Reading an antibody interface on the ferredoxin subunit of biphenyl dioxygenase

The surface covered by this antibody Fv is mostly loops, with a few strand residues alongside. A nonpolar stretch of valine, methionine, proline and leucine lies next to a more polar patch with two histidines and an arginine. It belongs to the target, the ferredoxin subunit of a bacterial biphenyl dioxygenase. All structures and binding outcomes here are computed predictions, not measurements.

Target sequence: MALLTVAHVSELSPGEARAVEVGGRAIALFRREEGWYAIDNTCPHRGCPLAEGEVEKFLVTCPCHGSQFDIRTGAVVMPPALAPVRPYRVVVQGEDVQIEVP

Starting design: VH: QVQLVQSGAEVKKPGASVKVSCKAFGYTFTDYFMHWVRQAPGQGLEWVGWIFLEDGVSRYAQKFQGRVTMTRDTSISTAYMELSRLRSDDTAVYYCARQRARKPYGFDSWGQGTMVTVSS VL: DIQMTQSPSSVSASVGDRVTIACQASQYIIDFVNWYQQRPGKAPQLLIYKADKLKSGVPSRFSGSGSGTDFTLTINSLQPEDFATYYCQQNYGELFTFGGGTKLEIK

This is the structural model for those sequences.
């Protein structure tokens, strides 16, 4: 497991999300009022980018077909996706936003 | 206008199969799930399952697993539910009902229902 | 499976009354609850979605509330056309369920 810097805290405001490439993985990074979350960016239904989805509370909606995931756990909450996405630990060190990847 | 039109009533013997159709009008068929819901005489609503009309992915309630198959033909905007190994307690009105995938606002349009009677 | 326990199973009321119907989920489901009205011999019709959102065209005397596990449908100032059966329905996750229904009868 390695912590890799993916952003500066000033690059996202609360409510914003961004796709990042970390250790060969496409990851959706979410900033919320209470903290940061990260999950796989690739929706398991058809591969659409979850970082482009709308977020309400802890739920991101895939922009293509409306699958919903809990950004804290990666659990699928609304079909058509039927498999979870992988969550990742986010660490803010100083002003560096880091994601822990295998 | 939005409309779901189902096939006509069916009378079947125990052990047979039934296939009910639901043809959609007035909207983009593949933006939706189609749900099937049944109601035995004098009873409440029972969810059978859904099919995502774009790609055919489906899920069924456990009690129907192995007996129900949901399919669709997008070229004619029609969804199907087939129930096999029928028994008398499958006697019910079977409804199709749509649900928008991207903004899941409940089942906002329903077919008229198809009565399926299973009797010896 | 998420169970939806609906109460009461029936209620008698008069035109003009206020009626409240309750629905309880067996687990936390946020606000993924819908309410339907079914008149005798007719298909169900959507009234409320996402716990408290009124479907377009539904009279404002209908309202929904609740979140988490406890949800309520309220009908203010009952009208003759409101005597019907009401169902709650959860749409959390991939498997959906209805409550047992509440038959609203004229007193």
């Amino acid at each position: 497991m390695a912590l890799l810097t993916v952003a500066h805290v000033s690059e996202l405001s609360p409510g914003e999300a961004r796709a990042v490439e970390v250790g060969g993985r496409a990851i959706a990074l979410f900033r919320r009022e209470e903290g940061w979350y990260a999950i796989d960016n690739t929706c398991p239904h058809r591969g659409c980018p979850l970082a482009e989805g709308e977020v309400e509370k802890f739920l991101v909606t895939c922009p293509c077909h409306g699958s919903q995931f809990d950004i804290r756990t990666g659990a699928v909450v609304m079909p058509p996706a039927l498999a979870p996405v992988r969550p990742y630990r986010v660490v803010v060190q100083g002003e560096d936003v880091q994601i822990e990847v295998p | 206008q939005v409309q779901l039109v189902q096939s006509g009533a069916e009378v079947k013997k125990p052990g047979a199969s039934v296939k009910v159709s639901c043809k959609a009008f007035g909207y983009t068929f593949t933006d939706y799930f189609m749900h099937w819901v049944r109601q035995a005489p004098g009873q409440g609503l029972e969810w059978v399952g859904w099919i995502f009309l774009e790609d055919g992915v489906s899920r069924y309630a456990q009690k129907f697993q192995g007996r129900v198959t949901m399919t669709r033909d997008t070229s004619i905007s029609t969804a199907y539910m087939e129930l096999s190994r029928l028994r008398s307690d499958d006697t019910a009105v079977y409804y199709c009902a749509r649900q928008r995938a991207r903004k899941p606002y409940g089942f906002d349009s329903w077919g008229q229902g198809t009565m399926v009677t299973v009797s010896s | 499976d998420i169970q939806m326990t609906q109460s009461p199973s029936s209620v008698s009321a008069s035109v003009g009354d206020r009626v409240t119907i309750a629905c309880q989920a067996s687990q936390y489901i946020i606000d993924f609850v819908n309410w339907y009205q079914q008149r005798p011999g007719k298909a169900p019709q959507l009234l409320i979605y996402k716990a408290d959102k009124l479907k377009s065209g539904v009279p404002s005397r209908f309202s929904g509330s609740g979140s988490g596990t406890d949800f309520t449908l309220t009908i203010n100032s009952l009208q003759p056309e409101d005597f019907a059966t009401y169902y709650c329905q959860q749409n959390y996750g991939e498997l959906f369920t209805f409550g047992g229904g509440t038959k609203l009868e004229i007193k």

H: and L: mark the binder's heavy and light chains, and residues without a prefix are the target's. Numbering runs sequentially along each chain. Each step edits the best design so far and is compared with it.

Step 1. Does predicted binding survive H:Trp50Pro, H:Phe52Tyr and H:Asp55Pro intact?

Result: No, it weakens greatly. Beforehand, these CDR-H2 residues span both patches: H:Trp50 rests on Pro79 and Leu82, H:Phe52 meets His45, His65 and Pro80, and H:Asp55 forms a hydrogen bond to His45 and a salt bridge with Arg46. The variant cannot be placed reliably on the target. Two prolines remove a large ring and a charge and may distort the backbone, but no single edit can be blamed.

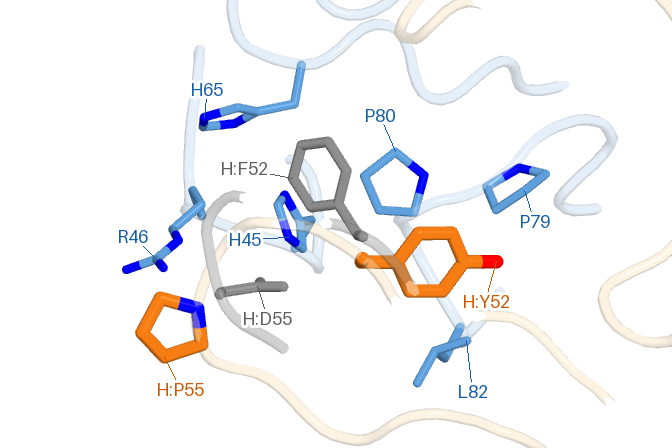
H:Phe52Tyr and H:Asp55Pro near His45, Arg46, His65 and Pro80, with old side chains gray, new ones orange and target residues blue. Here and below, any dashes link polar atoms that lie close in one sampled model; the text counts only contacts that most of the models share.

Step 2. Good or bad for predicted binding: H:Arg59Leu, H:Pro104Glu and L:Gly93Thr?

Result: Very bad. In the starting design, H:Arg59 lies against Leu82, H:Pro104 in CDR-H3 covers Met78, and L:Gly93 in CDR-L3 shares a backbone hydrogen bond with Val77. Again no dependable binding position emerges. A charge beside methionine or a branched residue at a close backbone contact could each be costly.

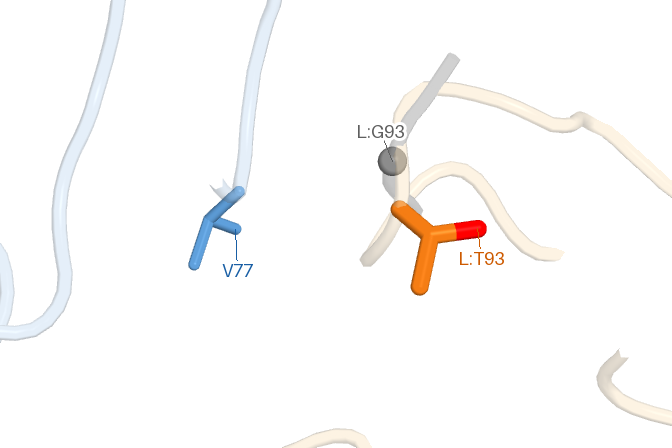
L:Gly93Thr beside Val77.

Step 3. How should the variant with H:Glu54Ile, H:Arg102Gly and H:Pro104Thr rank in predicted binding?

Result: Above the starting design, so all three edits are carried forward. H:Glu54 gives up its salt bridge with Arg46, and the isoleucine only grazes His65. H:Arg102 loses its hydrogen bond to the Pro63 backbone, leaving glycine with faint contacts. H:Thr104 still covers Met78, though L:Phe32 no longer does. These losses do not explain the gain.

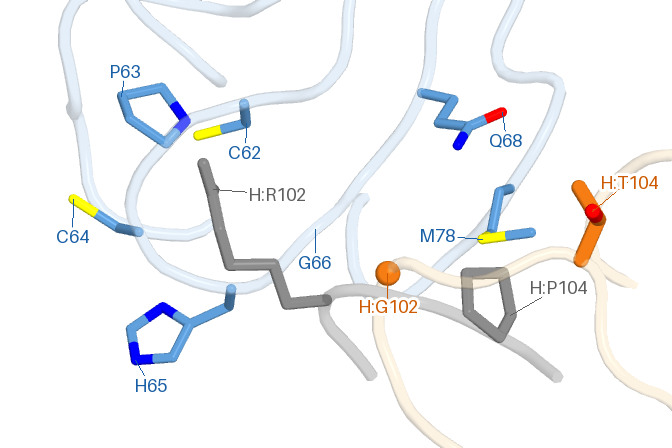
H:Arg102Gly and H:Pro104Thr with Pro63, His65 and Met78.

Step 4. Is binding expected to be tighter or looser after H:Val57Asp and L:Asp31Glu?

Result: Looser. H:Val57 in CDR-H2 sits against Leu82, whereas aspartate merely brushes His45. In CDR-L1, L:Asp31 has no steady partner, and the longer glutamate reaches Lys57 to form a salt bridge. The lost nonpolar contact plausibly outweighs the new charge pair.

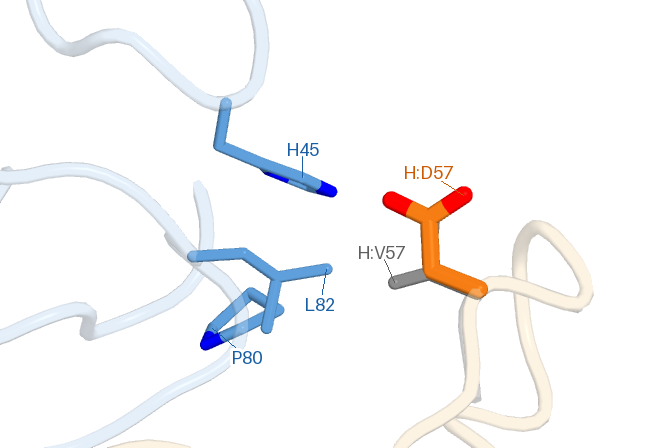
H:Val57Asp with His45, Pro80 and Leu82.

Step 5. Is the combination of H:Trp50Phe, H:Asp55Gln and H:Lys103Phe a predicted upgrade?

Result: No, a large downgrade, with no trustworthy model of the complex. Phenylalanine offers Pro79 and Leu82 less surface than tryptophan, and neutral glutamine cannot form a salt bridge with Arg46. H:Lys103 only skims Met78 beforehand. As in step 1, H:Trp50 and H:Asp55 are both replaced, which suggests that at least one matters.

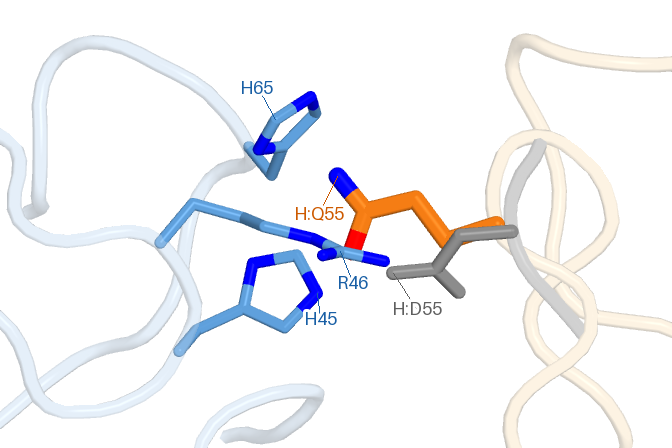
H:Asp55Gln, laid onto the earlier design's pose, with His45, Arg46 and His65.

Step 6. Does modelled binding survive H:Thr104Pro intact?

Result: Yes, it is about the same, and threonine stays. Proline touches Met78 more lightly than threonine does here. Both are compact, and this CDR-H3 position appears to accept either.

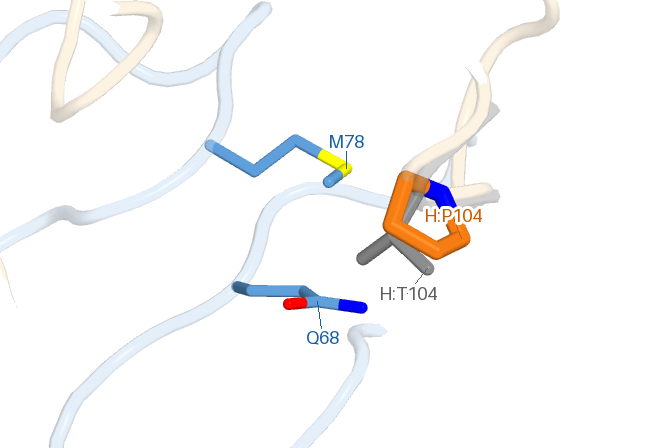
H:Thr104Pro beside Gln68 and Met78.

Step 7. Good or bad for computed binding: L:Phe32Tyr with L:Asn91Ile?

Result: Good, and both are kept. L:Phe32 in CDR-L1 contacts Leu59 and Val77. Tyrosine lies against Val77 and Met78 and adds a hydrogen bond to Gln68, so a ring with a hydroxyl seems suited to this border between polar and nonpolar surface. L:Ile91, like the asparagine, hardly reaches Val77, and L:Glu94 slips from Leu82. The contacts point to tyrosine, but the two edits are not tested separately.

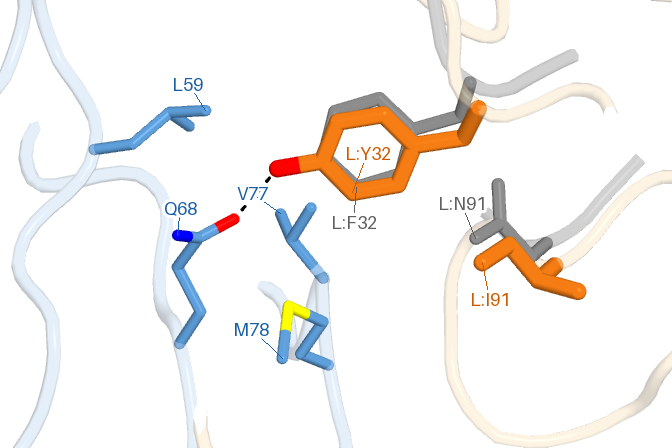
L:Phe32Tyr and L:Asn91Ile with Leu59, Gln68, Val77 and Met78.

Step 8. Where should L:Glu94Leu rank against the best design so far in predicted binding?

Result: Above it, and leucine is carried forward. The glutamate in CDR-L3 only brushes Val76, Pro79, Ala81 and Leu82, none of which can balance its charge. Leucine settles against Val76, Pro79 and Leu82. This edit stands alone, so the gain is its own, probably from burying nonpolar surface without having to strip water from a carboxylate.

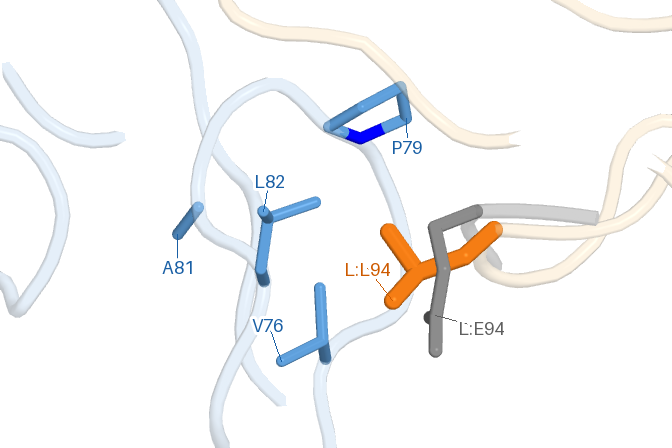
L:Glu94Leu among Val76, Pro79, Ala81 and Leu82.

Step 9. Tighter or looser predicted binding after H:Phe33Tyr and L:Ile30Val?

Result: Much looser. In CDR-H1, tyrosine keeps the phenylalanine's contacts with Pro79 and Pro80 and adds a hydrogen bond to the Pro79 backbone, but H:Trp50 loses contact with Pro80. L:Val30 meets Phe58 instead of Leu59, and L:Lys50 gains a salt bridge with Glu56. The contacts do not account for so large a drop, and added polar bonds evidently guarantee nothing.

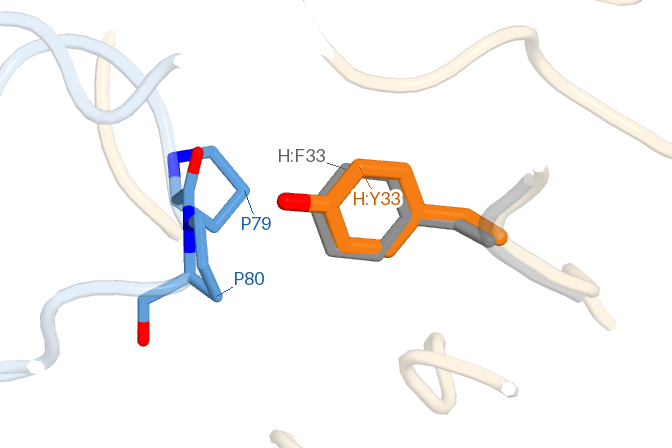
H:Phe33Tyr beside Pro79 and Pro80.

Step 10. Is H:Gln99Phe with L:Ile30Ser an upgrade in modelled binding?

Result: No, more of a sidegrade, and neither is kept. H:Gln99 has no stable target contact, while phenylalanine reaches Met78. Serine gives up the isoleucine's contact with Leu59 and just grazes Lys57, and L:Lys50 again pairs with Glu56. Gains and losses may cancel, or each may matter little.

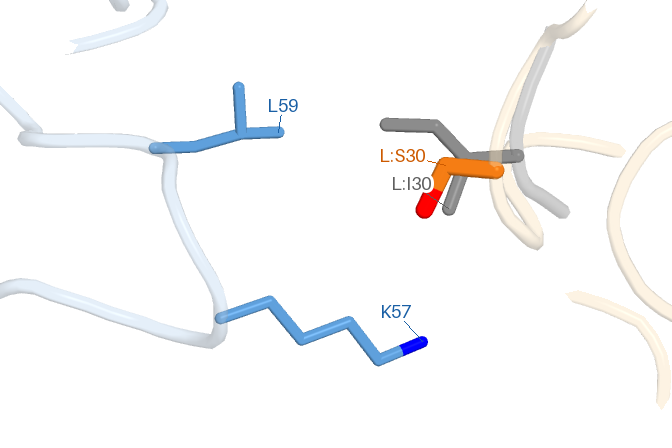
L:Ile30Ser with Lys57 and Leu59.

Step 11. Does predicted binding come through H:Thr104Ser and L:Gly93Ala intact?

Result: No, it weakens. Serine lacks threonine's methyl group and retains little contact with Met78. L:Ala93 keeps the backbone hydrogen bond to Val77, L:Leu94 adds another, and L:Tyr28 and L:Ile30 pick up Phe58 and Lys57 respectively. Thinner cover on Met78 or strain from replacing glycine could explain the decline.

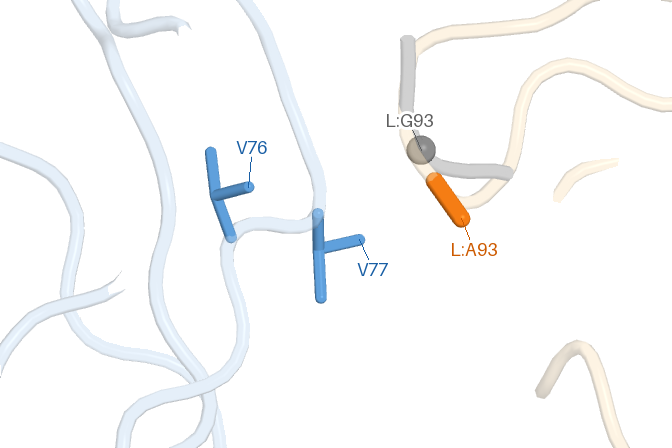
L:Gly93Ala beside Val76 and Val77.

Step 12. Good or bad for expected binding: L:Ile30Val with L:Leu94Phe?

Result: Very bad. Phenylalanine meets Val76, Pro79 and Leu82 just as leucine does, but H:Val57 loses Leu82, perhaps because the ring crowds that corner. L:Val30 again trades Leu59 for Phe58. Its presence in step 9 makes it a suspect too, although serine there is tolerated in step 10.

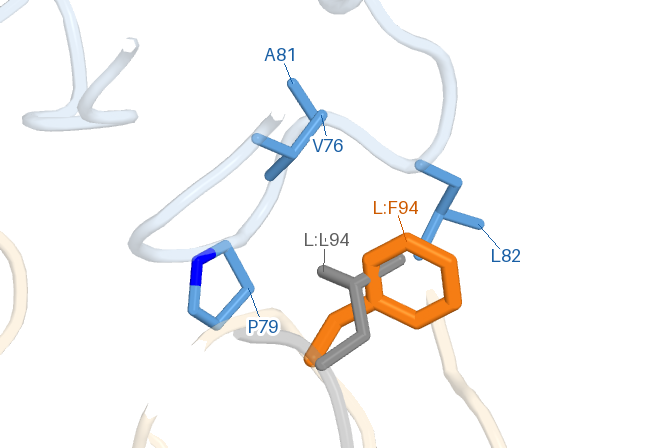
L:Leu94Phe among Val76, Pro79, Ala81 and Leu82.

Step 13. How should the variant with H:Ala101Val, L:Gly93Ala and L:Leu94Gly rank in computed binding?

Result: Below the best design so far. H:Val101, like the alanine, scarcely touches His65. Both edited light-chain residues make backbone hydrogen bonds with Val77, and L:Phe96 gains Pro79, but glycine has no side chain to cover Val76, Pro79 and Leu82. Losing leucine is a plausible cause given step 8, though L:Gly93Ala may contribute.

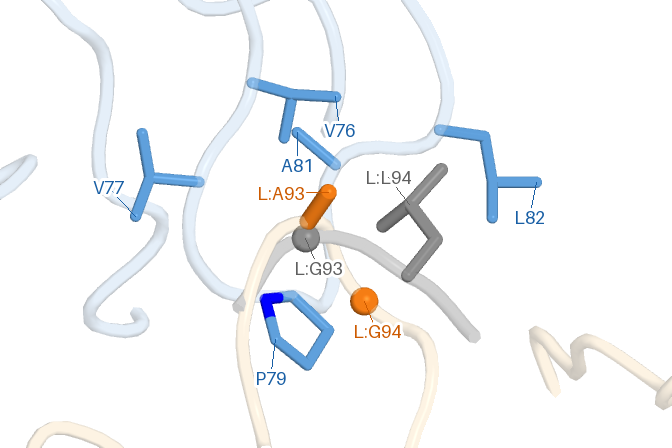
L:Leu94Gly and L:Gly93Ala with Val76, Val77, Pro79 and Leu82.

Step 14. Tighter or looser modelled binding after H:Gly102Lys and H:Thr104Pro?

Result: Tighter, and both are carried forward. Where glycine only skims His65 and Gly66, lysine lies along them and hydrogen-bonds to the Cys64 backbone, a natural fit for a long carbon chain with a polar tip. Proline maintains the contact with Met78. Since H:Thr104Pro alone changes little in step 6, lysine is the likelier source of the gain, though the surrounding design now differs.

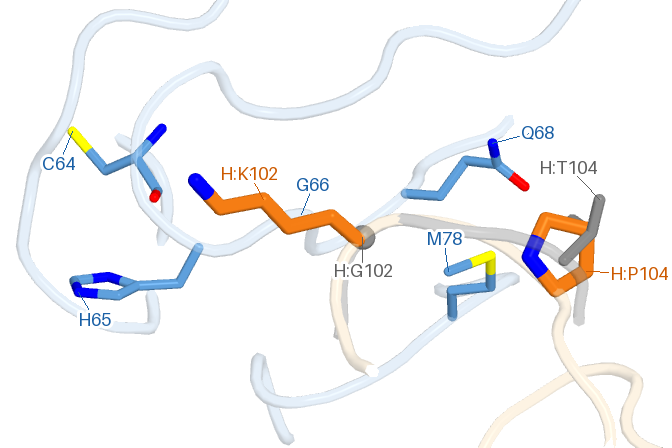
H:Gly102Lys and H:Thr104Pro with Cys64, His65, Gly66 and Met78.

Step 15. Is H:Lys103Met with H:Pro104Tyr a predicted upgrade?

Result: No, a downgrade. H:Met103 stays at the fringe of Met78, as the lysine does. Tyrosine keeps the proline's contact with Met78, leans on Gln68 and hydrogen-bonds to Thr61 and Gln68, while L:Ile30 regains Leu59. The richer contacts leave the result unexplained, although fitting a bulky ring may strain CDR-H3.

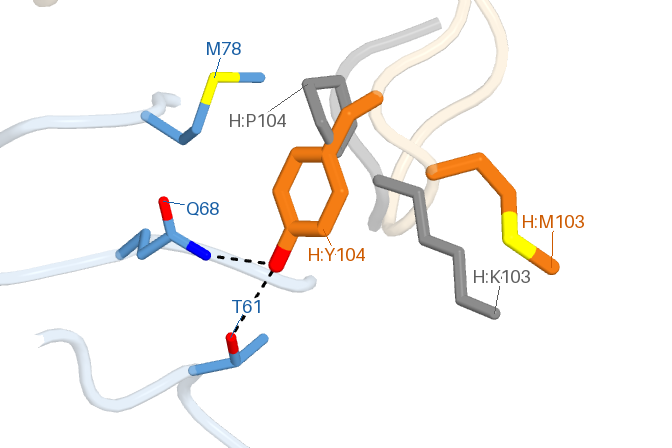
H:Pro104Tyr and H:Lys103Met with Thr61, Gln68 and Met78.

Step 16. Does computed binding survive H:Phe33Met, H:Phe52Ile and L:Tyr32Asn intact?

Result: No, it weakens sharply. H:Met33 keeps Pro79 but loses Pro80, H:Ile52 contacts those prolines but leaves His45 and His65, and L:Asn32 loses the Gln68 bond and only brushes Leu59 and Val77. The binder shifts, gaining CDR-L1 contacts while H:Trp50 leaves Pro80 and H:Asp55 parts from His45 and Arg46. Together, the three rings probably help hold their neighbours in place.

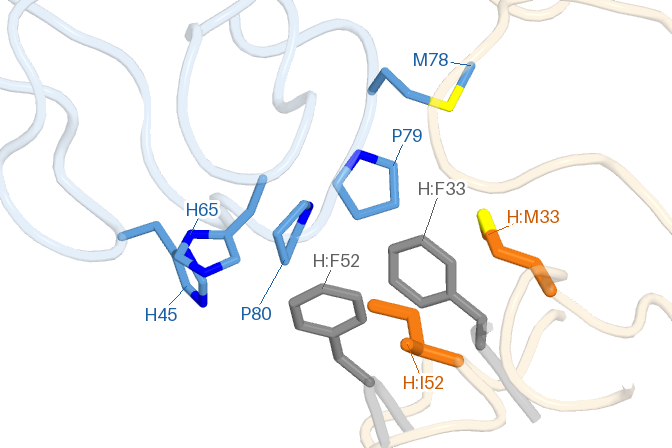
H:Phe52Ile and H:Phe33Met with His45, His65, Pro79 and Pro80.

The best design overall comes from step 14 and ranks far above the start in predicted binding, with a confidently modelled interface. It carries H:Glu54Ile, H:Arg102Lys, L:Phe32Tyr, L:Asn91Ile and L:Glu94Leu, while H:Pro104 is back as it began.

Final design: VH: QVQLVQSGAEVKKPGASVKVSCKAFGYTFTDYFMHWVRQAPGQGLEWVGWIFLIDGVSRYAQKFQGRVTMTRDTSISTAYMELSRLRSDDTAVYYCARQRAKKPYGFDSWGQGTMVTVSS VL: DIQMTQSPSSVSASVGDRVTIACQASQYIIDYVNWYQQRPGKAPQLLIYKADKLKSGVPSRFSGSGSGTDFTLTINSLQPEDFATYYCQQIYGLLFTFGGGTKLEIK

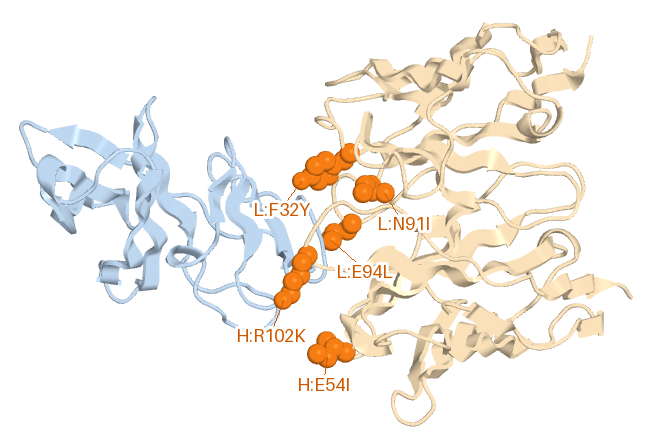
The whole final complex, with the target pale blue, the binder pale orange and side chains that differ from the start as orange spheres.

What does this target want from a binder? The predictions favor nonpolar cover from Val76 to Leu82, most clearly leucine at L:94. They also favor keeping the rings of H:Phe33 and H:Trp50 over the prolines, H:Val57 against Leu82, a compact proline or threonine at H:104 beside Met78, and L:Gly93 along the Val77 backbone. Toward the polar side, the favored design has H:Phe52 against the histidines, H:Asp55 paired with His45 and Arg46, H:Lys102 reaching the Cys64 backbone and L:Tyr32 bonded to Gln68. Most of these preferences are inferred from grouped edits.

The predictions disfavor a negative charge facing Leu82, along with combinations that put prolines into CDR-H2, shrink the central rings, place valine at L:30, or make L:94 or H:104 bulkier or smaller. An extra hydrogen bond or salt bridge is not, by itself, a reason to expect tighter binding.